Q: The target is a peptidase A1 domain-containing protein from Pecora: MEEYGFEDITFDGILGLNYPNMSSSGAIPIFDKLKNEGAISEPVFAFYLSKDEQEGSVVMFGGVDHRYYKGELNWVPLIQAGDWMVHMDSISMRRKVIACSGGCEAVVDTGVSVIKGPRTLVDNIRKLIGATPWGSKHYVSCFVDLPSIIFTINGINYPVPARAYILKNYRGCYFIFEEIAVSPPIETWILGDIFLRLYFSVYDRGNDRIGLARAV

The starting nanobody, numbered sequentially along its chain, is: QVQLQESGGGLEQAGDSLRLSCAASGLISSNGNIGWFRQAPGKEREFVAYISLRSGYTYYTNSVKGRFTISRDNAKNTVYLQMNSLKPEDTAVYYCARVRLRYGYFDDDYYAYWGQGTQVTVSS

Computed backbone of the complex, before any changes:
């Protein structure tokens, strides 16, 4: 499969990003400027989002740094050029499909902090994990053993463990997926930072594809 | 601008099959998407299915999943909608259009060119 592309290619530049300042617009103007100046050798950029520290997040231009991910990149073609949107096969939990049945769309967006989906489907997940509303959040027992929610993309499973989708505050433990306010005609999930912190992402404008791998 | 022409409609009985065609007047860009929509009398036009010409992926609204198949024939520059197990609820004028997606919605400014459509009538 491989050797496709980036194993032999070093990046042309790297920029550290503070977690609160990372936005969907931050990398694009910098990338366009570097490309227009001839400063990057490949039309790609990549994000590593630090798991525990704001100081460790970076964006790479012109190539990828193998130190930020494990194994090989799994490439996923874009549904349409110019948008970081891919086909997703399913979302499952406990070996059962719970959303994206028969396929759906996933928008990969570093400017969104959580995972978002259609209201009815997010509500169904809340019910399956026993989350109950209190104020603006949906709480679960902090002692419940919850399974991974598995996102399957281009035949590859991307588990999101409970430690990534359940957070704790002064009141308790809560589920952090959010709703897209109005259900679109096409089932769509936004894969934001809680996904992208687990999975290193490469944005290949030359071949209109996204690369995904387990982040270090 | 590419012109799209729908054809293949007709009168069918419930359980029958029918294939609609969406023929393009010029080259369909491999970066585009083609969607099928339908409008029953007195109702809003609704999405049925699309195919990404770039990736080949297809998507179907829930009411047609497993019954309808969208496909393309590059040699004939045509997109098809194969409609199996027809129901009276499928009765509508069917339209095809170029579409662009934005977070699960269709960009209204992108697909302004609706043709006359093709009538599908399904009797019980």
């Amino acid at each position: 499969m491989e050797e496709y592309g980036f194993e032999d290619i070093t990046f042309d530049g790297i920029l550290g990003l503070n977690y609160p300042n990372m936005s969907s617009s931050g990398a694009i103007p910098i990338f366009d400027k570097l490309k227009n100046e001839g400063a990057i050798s490949e039309p790609v950029f990549a994000f590593y989002l630090s798991k525990d520290e704001q100081e460790g997040s970076v964006v790479m231009f012109g190539g990828v740094d193998h130190r930020y991910y494990k194994g090989e990149l799994n490439w996923v073609p874009l549904i349409q050029a110019g948008d970081w949107m891919v086909h997703m096969d399913s979302i499952s939990m406990r070996r059962k499909v719970i959303a994206c049945s028969g396929g759906c769309e996933a928008v990969v967006d570093t400017g969104v902090s959580v995972i978002k989906g259609p209201r009815t489907l997010v509500d169904n997940i809340r019910k399956l994990i026993g989350a109950t509303p209190w104020g603006s959040k949906h709480y679960v027992s902090c002692f419940v053993d919850l399974p991974s929610i598995i996102f399957t993309i281009n035949g590859i499973n991307y588990p999101v463990p409970a430690r990534a989708y359940i957070l704790k505050n002064y009141r308790g433990c809560y589920f952090i997926f959010e709703e897209i306010a109005v259900s679109p005609p096409i089932e769509t999930w936004i894969l934001g930072d809680i996904f992208l912190r687990l999975y290193f992402s490469v944005y290949d404008r030359g071949n209109d594809r996204i690369g995904l791998a387990r982040a270090v | 601008q590419v012109q799209l022409q729908e054809s293949g409609g007709g009168l069918e009985q419930a359980g029958d099959s029918l294939r609609l065609s969406c023929a393009a007047s010029g080259l369909i860009s491999s970066n585009g998407n083609i969607g099928w929509f339908r409008q029953a009398p007195g109702k809003e036009r609704e999405f049925v299915a699309y195919i990404s010409l770039r990736s080949g992926y297809t998507y179907y609204t829930n009411s047609v999943k497993g019954r309808f198949t969208i496909s393309r024939d590059n040699a004939k520059n045509t997109v098809y909608l194969q409609m199996n197990s027809l129901k009276p609820e499928d009765t509508a004028v069917y339209y095809c259009a170029r579409v662009r997606l934005r977070y699960g919605y269709f960009d209204d400014d992108y697909y302004a060119y609706w043709g006359q459509g093709t009538q599908v009538t399904v009797s019980s």

A: All structures and binding effects here are computed predictions, not measurements.

Q: In the binder, Ser55 in CDR2 grazes the target's Leu78 and Ile79, while Tyr110 in CDR3 has no lasting contact. True or false: with S55D+Y110G, predicted binding falls below the starting design's.

A: True, far below, and no reliable pose emerges. A charge beside hydrophobic residues or a looser CDR3 could be responsible. The starting design remains the current lead.

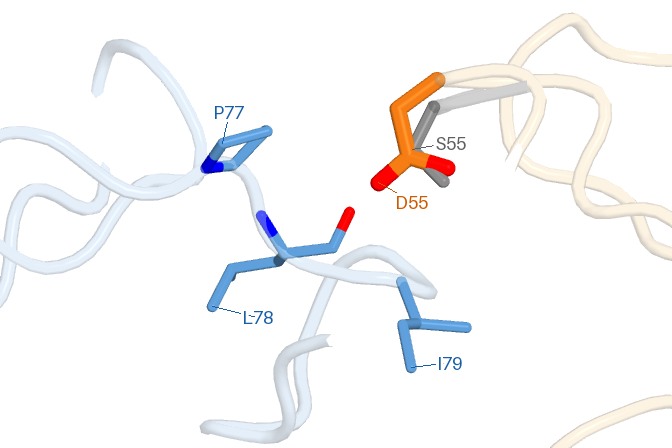
S55D is overlaid on the starting pose near Leu78 and Ile79, with the old side chain gray, the new one orange and target residues blue. Throughout, dashed lines are the polar contacts of just the one model drawn; some don't hold up in repeat predictions, and the text doesn't count them.

Q: The binder's Gly104, in CDR3, hydrogen-bonds through its backbone to the target's Ile186 backbone and Thr188. Does changing it along with Ser55, in S55T+G104T, sacrifice binding strength?

A: Yes, predicted strength drops sharply, with no dependable pose. A branched side chain may disrupt that close backbone pairing, though neither change is isolated.

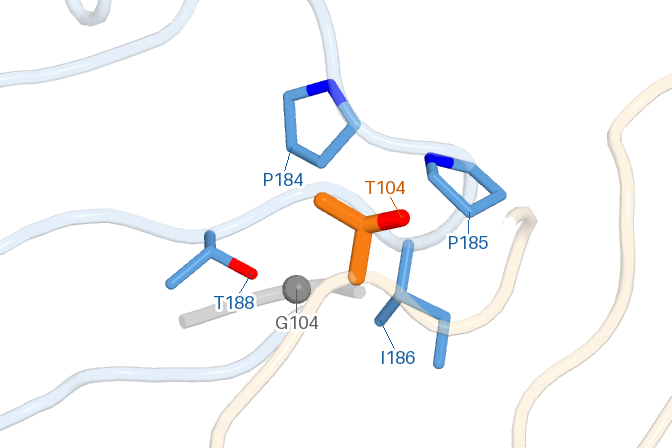
G104T is overlaid on the starting pose near Ile186 and Thr188.

Q: The binder's Tyr105, in CDR3, rests on the target's Pro184 and Pro185 and hydrogen-bonds to the Val182 backbone. Say we engineer Y105L: gain, loss, or no real change?

A: A large predicted loss, leaving the placement uncertain. Prolines stack well against aromatic rings, and leucine probably cannot replace that flat surface.

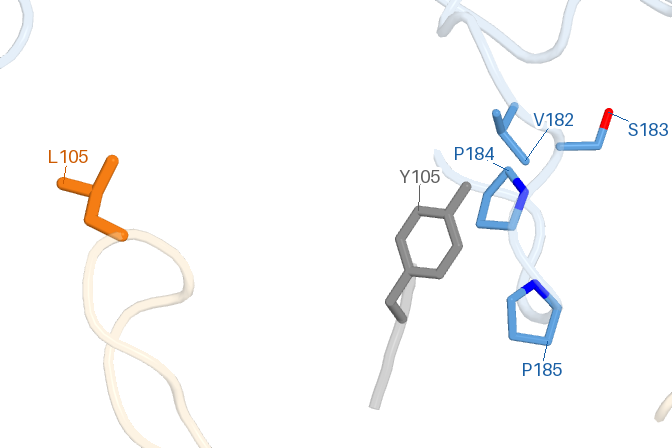
Y105L is overlaid on the starting pose near Val182, Pro184 and Pro185.

Q: The binder's Tyr103, in CDR3, touches the target's Val107 and Ile190 and hydrogen-bonds to Asp109. Ile34, in CDR1, has no stable contact. What would you expect from I34M+S55V+Y103R?

A: Expect much weaker binding. No trustworthy pose forms, so contacts cannot show which change is at fault.

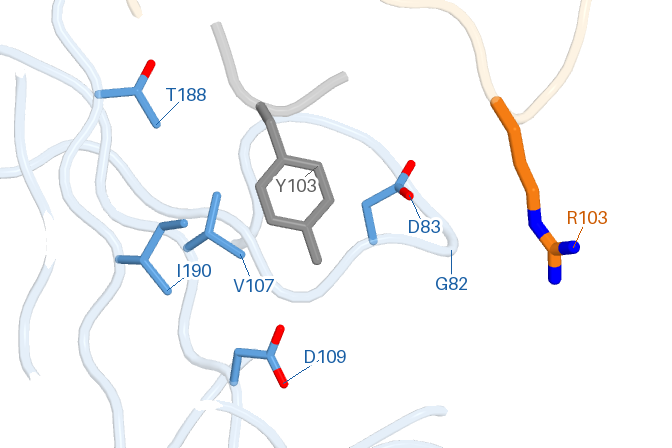
Y103R is overlaid on the starting pose near Val107, Asp109 and Ile190.

Q: The binder's Tyr50, in CDR2, lies against the target's Ile79, Glu105 and Ile186, hydrogen-bonding to Glu105. True or false: Y50D+Y103G, which also replaces Tyr103, binds less well than the current lead.

A: True, far less well in the prediction, with no settled pose. Two contacting rings disappear, and aspartate may repel Glu105.

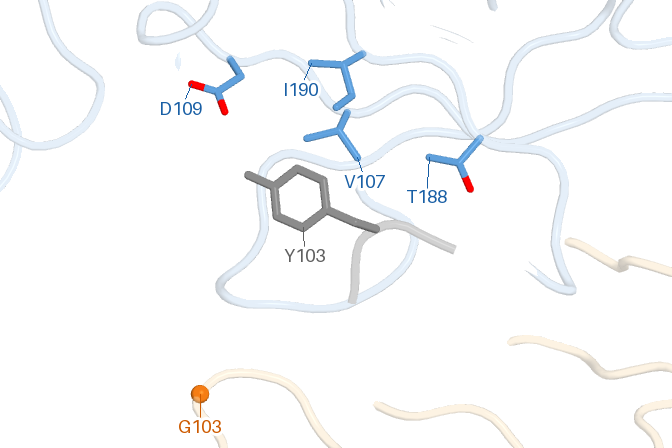
Y103G is overlaid on the starting pose near Val107, Asp109 and Ile190.

Q: Does Y103R+Y111D sacrifice strength? It replaces the binder's tyrosine beside the target's Asp109 and a CDR3 tyrosine with no steady contact.

A: No, predicted strength improves, making this the current lead. Arg103 still touches Val107 and forms a salt bridge with Asp109, while Asp111 makes no lasting contact. The charge pairing plausibly helps, but the changes share the credit.

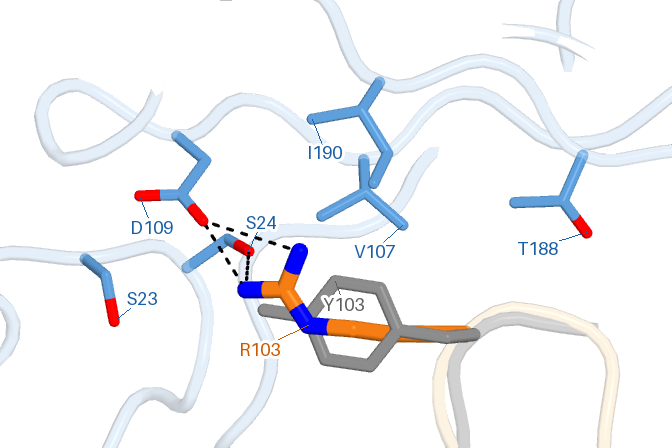
Y103R is shown with Val107, Asp109 and Ile190.

Q: The binder's Asn31, in CDR1, touches the target's Ala81, and Phe106, in CDR3, leans on Ile186. Say we make N31S+F106D: gain, loss, or no real change?

A: A large predicted loss, without a credible pose. Putting a charge against hydrophobic Ile186 is the likelier cause, though Ser31 may contribute.

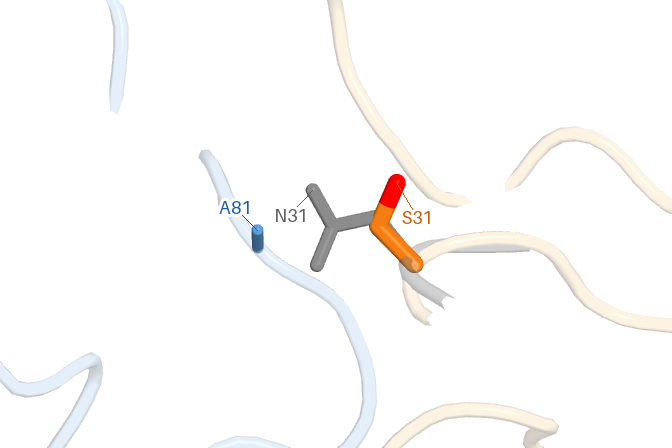
N31S is overlaid on the current lead's pose near Ala81.

Q: The binder's Ser55 still only brushes the target's Leu78 and Ile79. What would you expect from S55V alone?

A: Expect stronger binding, and this becomes the current lead. Val55 meets the target's Pro77, and the binder's Arg54 gains hydrogen bonds to the Leu78 and Asp208 backbones, although two packing contacts elsewhere lapse. Valine probably suits this nonpolar edge. Since S55V and Y103R both appear in improved designs, I34M or that particular combination may explain the fourth step.

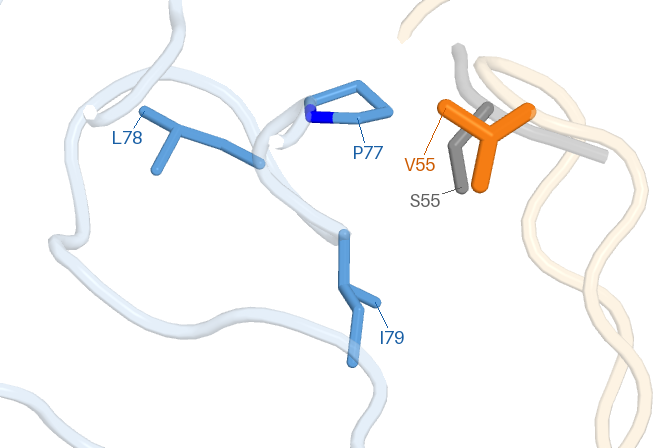
S55V is shown with Pro77, Leu78 and Ile79.

Q: The binder's Asn33 (CDR1) hydrogen-bonds to the target's Gln80, Ser52 (CDR2) to the Ile79 backbone, and Tyr105 to the Val182 backbone while covering Val182, Pro184 and Pro185. True or false: N33V+S52A+Y105W weakens binding.

A: False; predicted binding improves, giving a new current lead. Trp105 spans the target's Val182 through Pro185, and the binder's Asn31 and Phe106 gain contacts with Ala81 and Pro185, respectively. All three hydrogen bonds go, as do Arg54's salt bridge to Asp208 and Val55's contact with Pro77. The broader ring may outweigh these losses, but it is not tested alone.

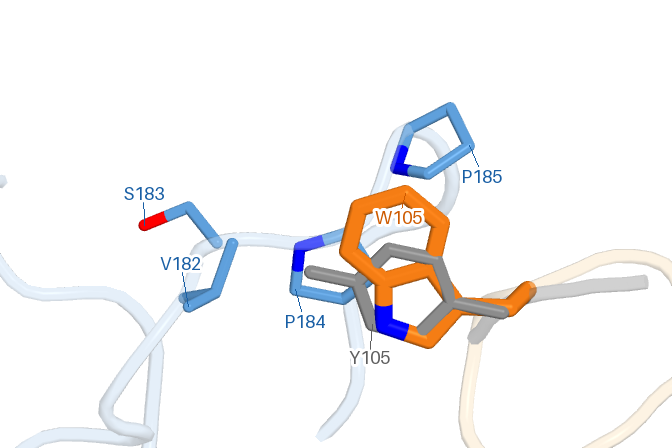
Y105W is shown with Val182, Ser183, Pro184 and Pro185.

Q: The binder's Leu101, in CDR3, touches the target's Met85 and bonds through its backbone to Gln80, while Arg103 pairs with Asp109. Does L101F+R103E sacrifice strength?

A: Yes, the predicted sacrifice is large. Phe101 keeps its contacts and adds Ile186, but Glu103 puts a negative charge beside Asp109. Repulsion replacing a salt bridge is the likely cause.

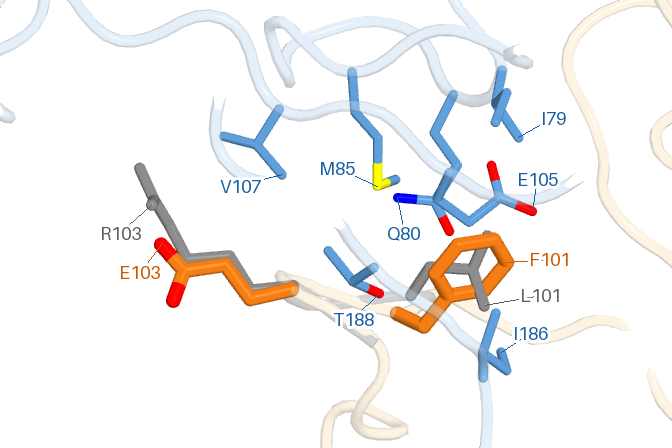
L101F+R103E is shown with Gln80, Met85, Val107 and Ile186.

Q: The binder's Gly104 still holds the target's Ile186 and Thr188 through its backbone. Say we introduce G104Y: gain, loss, or no real change?

A: A large predicted loss. Tyr104 reaches the target's Ile180, Val182 and Ile190, but both hydrogen bonds vanish, and the binder's Trp105 leaves Ser183 and Pro184. The ring seems to pry the loops apart.

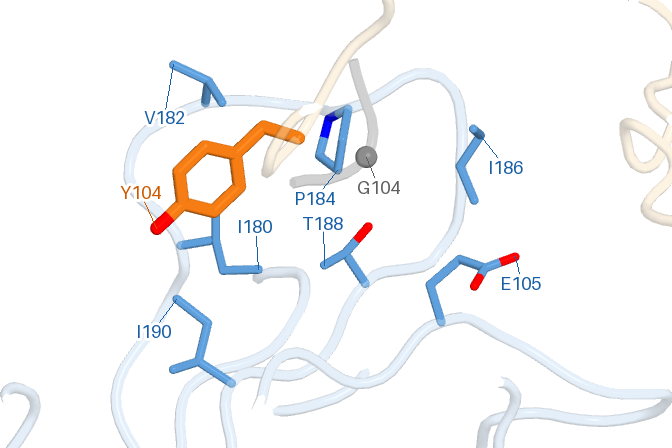
G104Y is shown with Ile180, Val182, Ile186 and Ile190.

Q: What would you expect from G104W at that same hydrogen-bonding glycine?

A: Expect weaker binding, though the drop is smaller than with tyrosine. Trp104 touches the same three target residues plus Pro184 and Thr188, perhaps compensating partly. Again both hydrogen bonds disappear, and the binder's Trp105 loses most of its contacts. Every replacement tried suggests this position needs glycine.

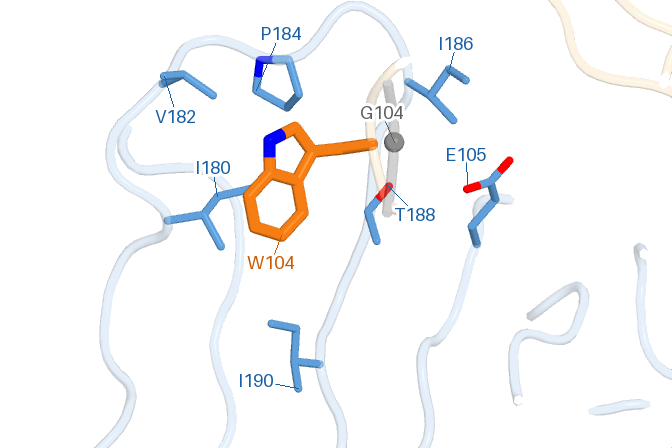
G104W is shown with Val182, Pro184, Thr188 and Ile190.

Q: The binder's Arg100, in CDR3, lies against the target's Gln80, hydrogen-bonds to the Ala81 backbone and forms a salt bridge with Asp83. True or false: R100S binds less well than the current lead.

A: True, predicted binding weakens. Ser100 only skims Gln80, and is presumably too short, as well as uncharged, to replace arginine's links.

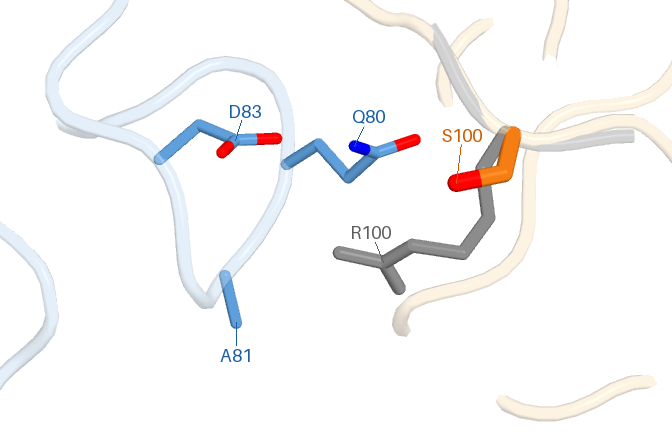
R100S is shown with Gln80, Ala81 and Asp83.

Q: In and around the binder's CDR2, Arg54 bonds to the target's Leu78 and Asp208 backbones, Tyr57 touches His87, and Tyr59 touches Ile186 and bonds to the Glu187 backbone. Does R54D+Y57N+Y59F sacrifice strength?

A: Yes, heavily in the prediction, and no convincing pose remains. Aspartate may repel Asp208, asparagine offers no ring, and phenylalanine lacks the bonding hydroxyl. Their effects cannot be separated.

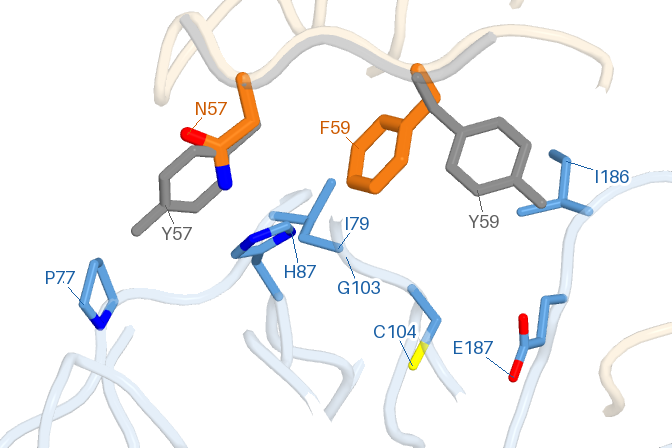
Y57N and Y59F are overlaid on the current lead's pose near His87, Ile186 and Glu187.

Q: The binder's Ala52 grazes the target's Ile79, Arg103 pairs with Asp109, and Trp105 covers Val182 through Pro185. Say we restore the starting residues with A52S+R103Y+W105Y: gain, loss, or no real change?

A: A predicted loss. Ser52 merely brushes Ile79, Tyr103 keeps only Val107, and Tyr105 keeps only the two prolines. This supports arginine and tryptophan without isolating either.

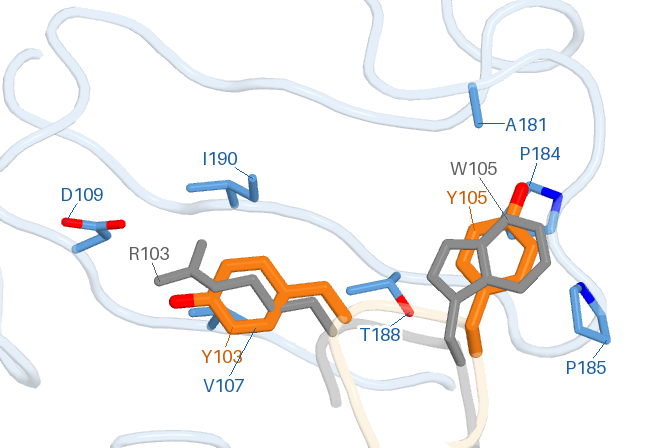
R103Y+W105Y is shown with Val107, Asp109, Pro184 and Pro185.

Q: Which design comes out best?

A: The one from step nine, carrying N33V+S52A+S55V+Y103R+Y105W+Y111D. It is predicted to bind far better than the start, with a confidently modelled interface.

Its sequence is: QVQLQESGGGLEQAGDSLRLSCAASGLISSNGVIGWFRQAPGKEREFVAYIALRVGYTYYTNSVKGRFTISRDNAKNTVYLQMNSLKPEDTAVYYCARVRLRRGWFDDDYDAYWGQGTQVTVSS

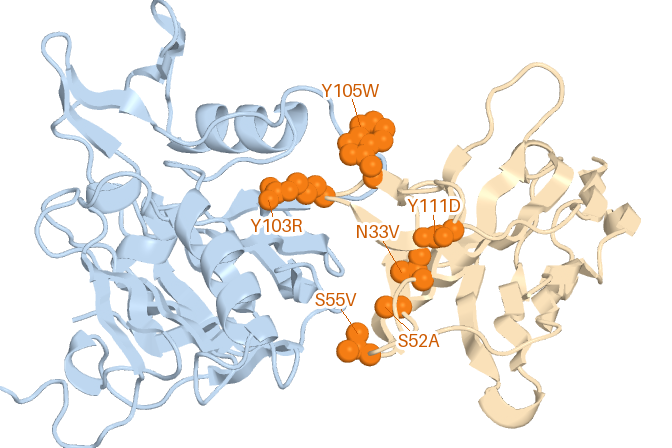
The final complex shows the target in pale blue, the binder in pale orange and changed side chains as orange spheres.

Q: What does this target want from a binder?

A: The predictions favor a CDR3 with arginines at 100 and 103 facing the target's Asp83 and Asp109, glycine at 104 for backbone pairing with Ile186, and aromatic rings at 105 and 106 over the proline-containing loop, with tryptophan at 105 in the best design. Around CDR2, they favor valine at 55 and keeping Arg54 and the tyrosines at 50, 57 and 59, though those four are only changed in combinations. They argue against acidic residues beside the target's acids or hydrophobic patches, leucine at 105, and bulk at 104, where added contacts fail to repay lost backbone bonds.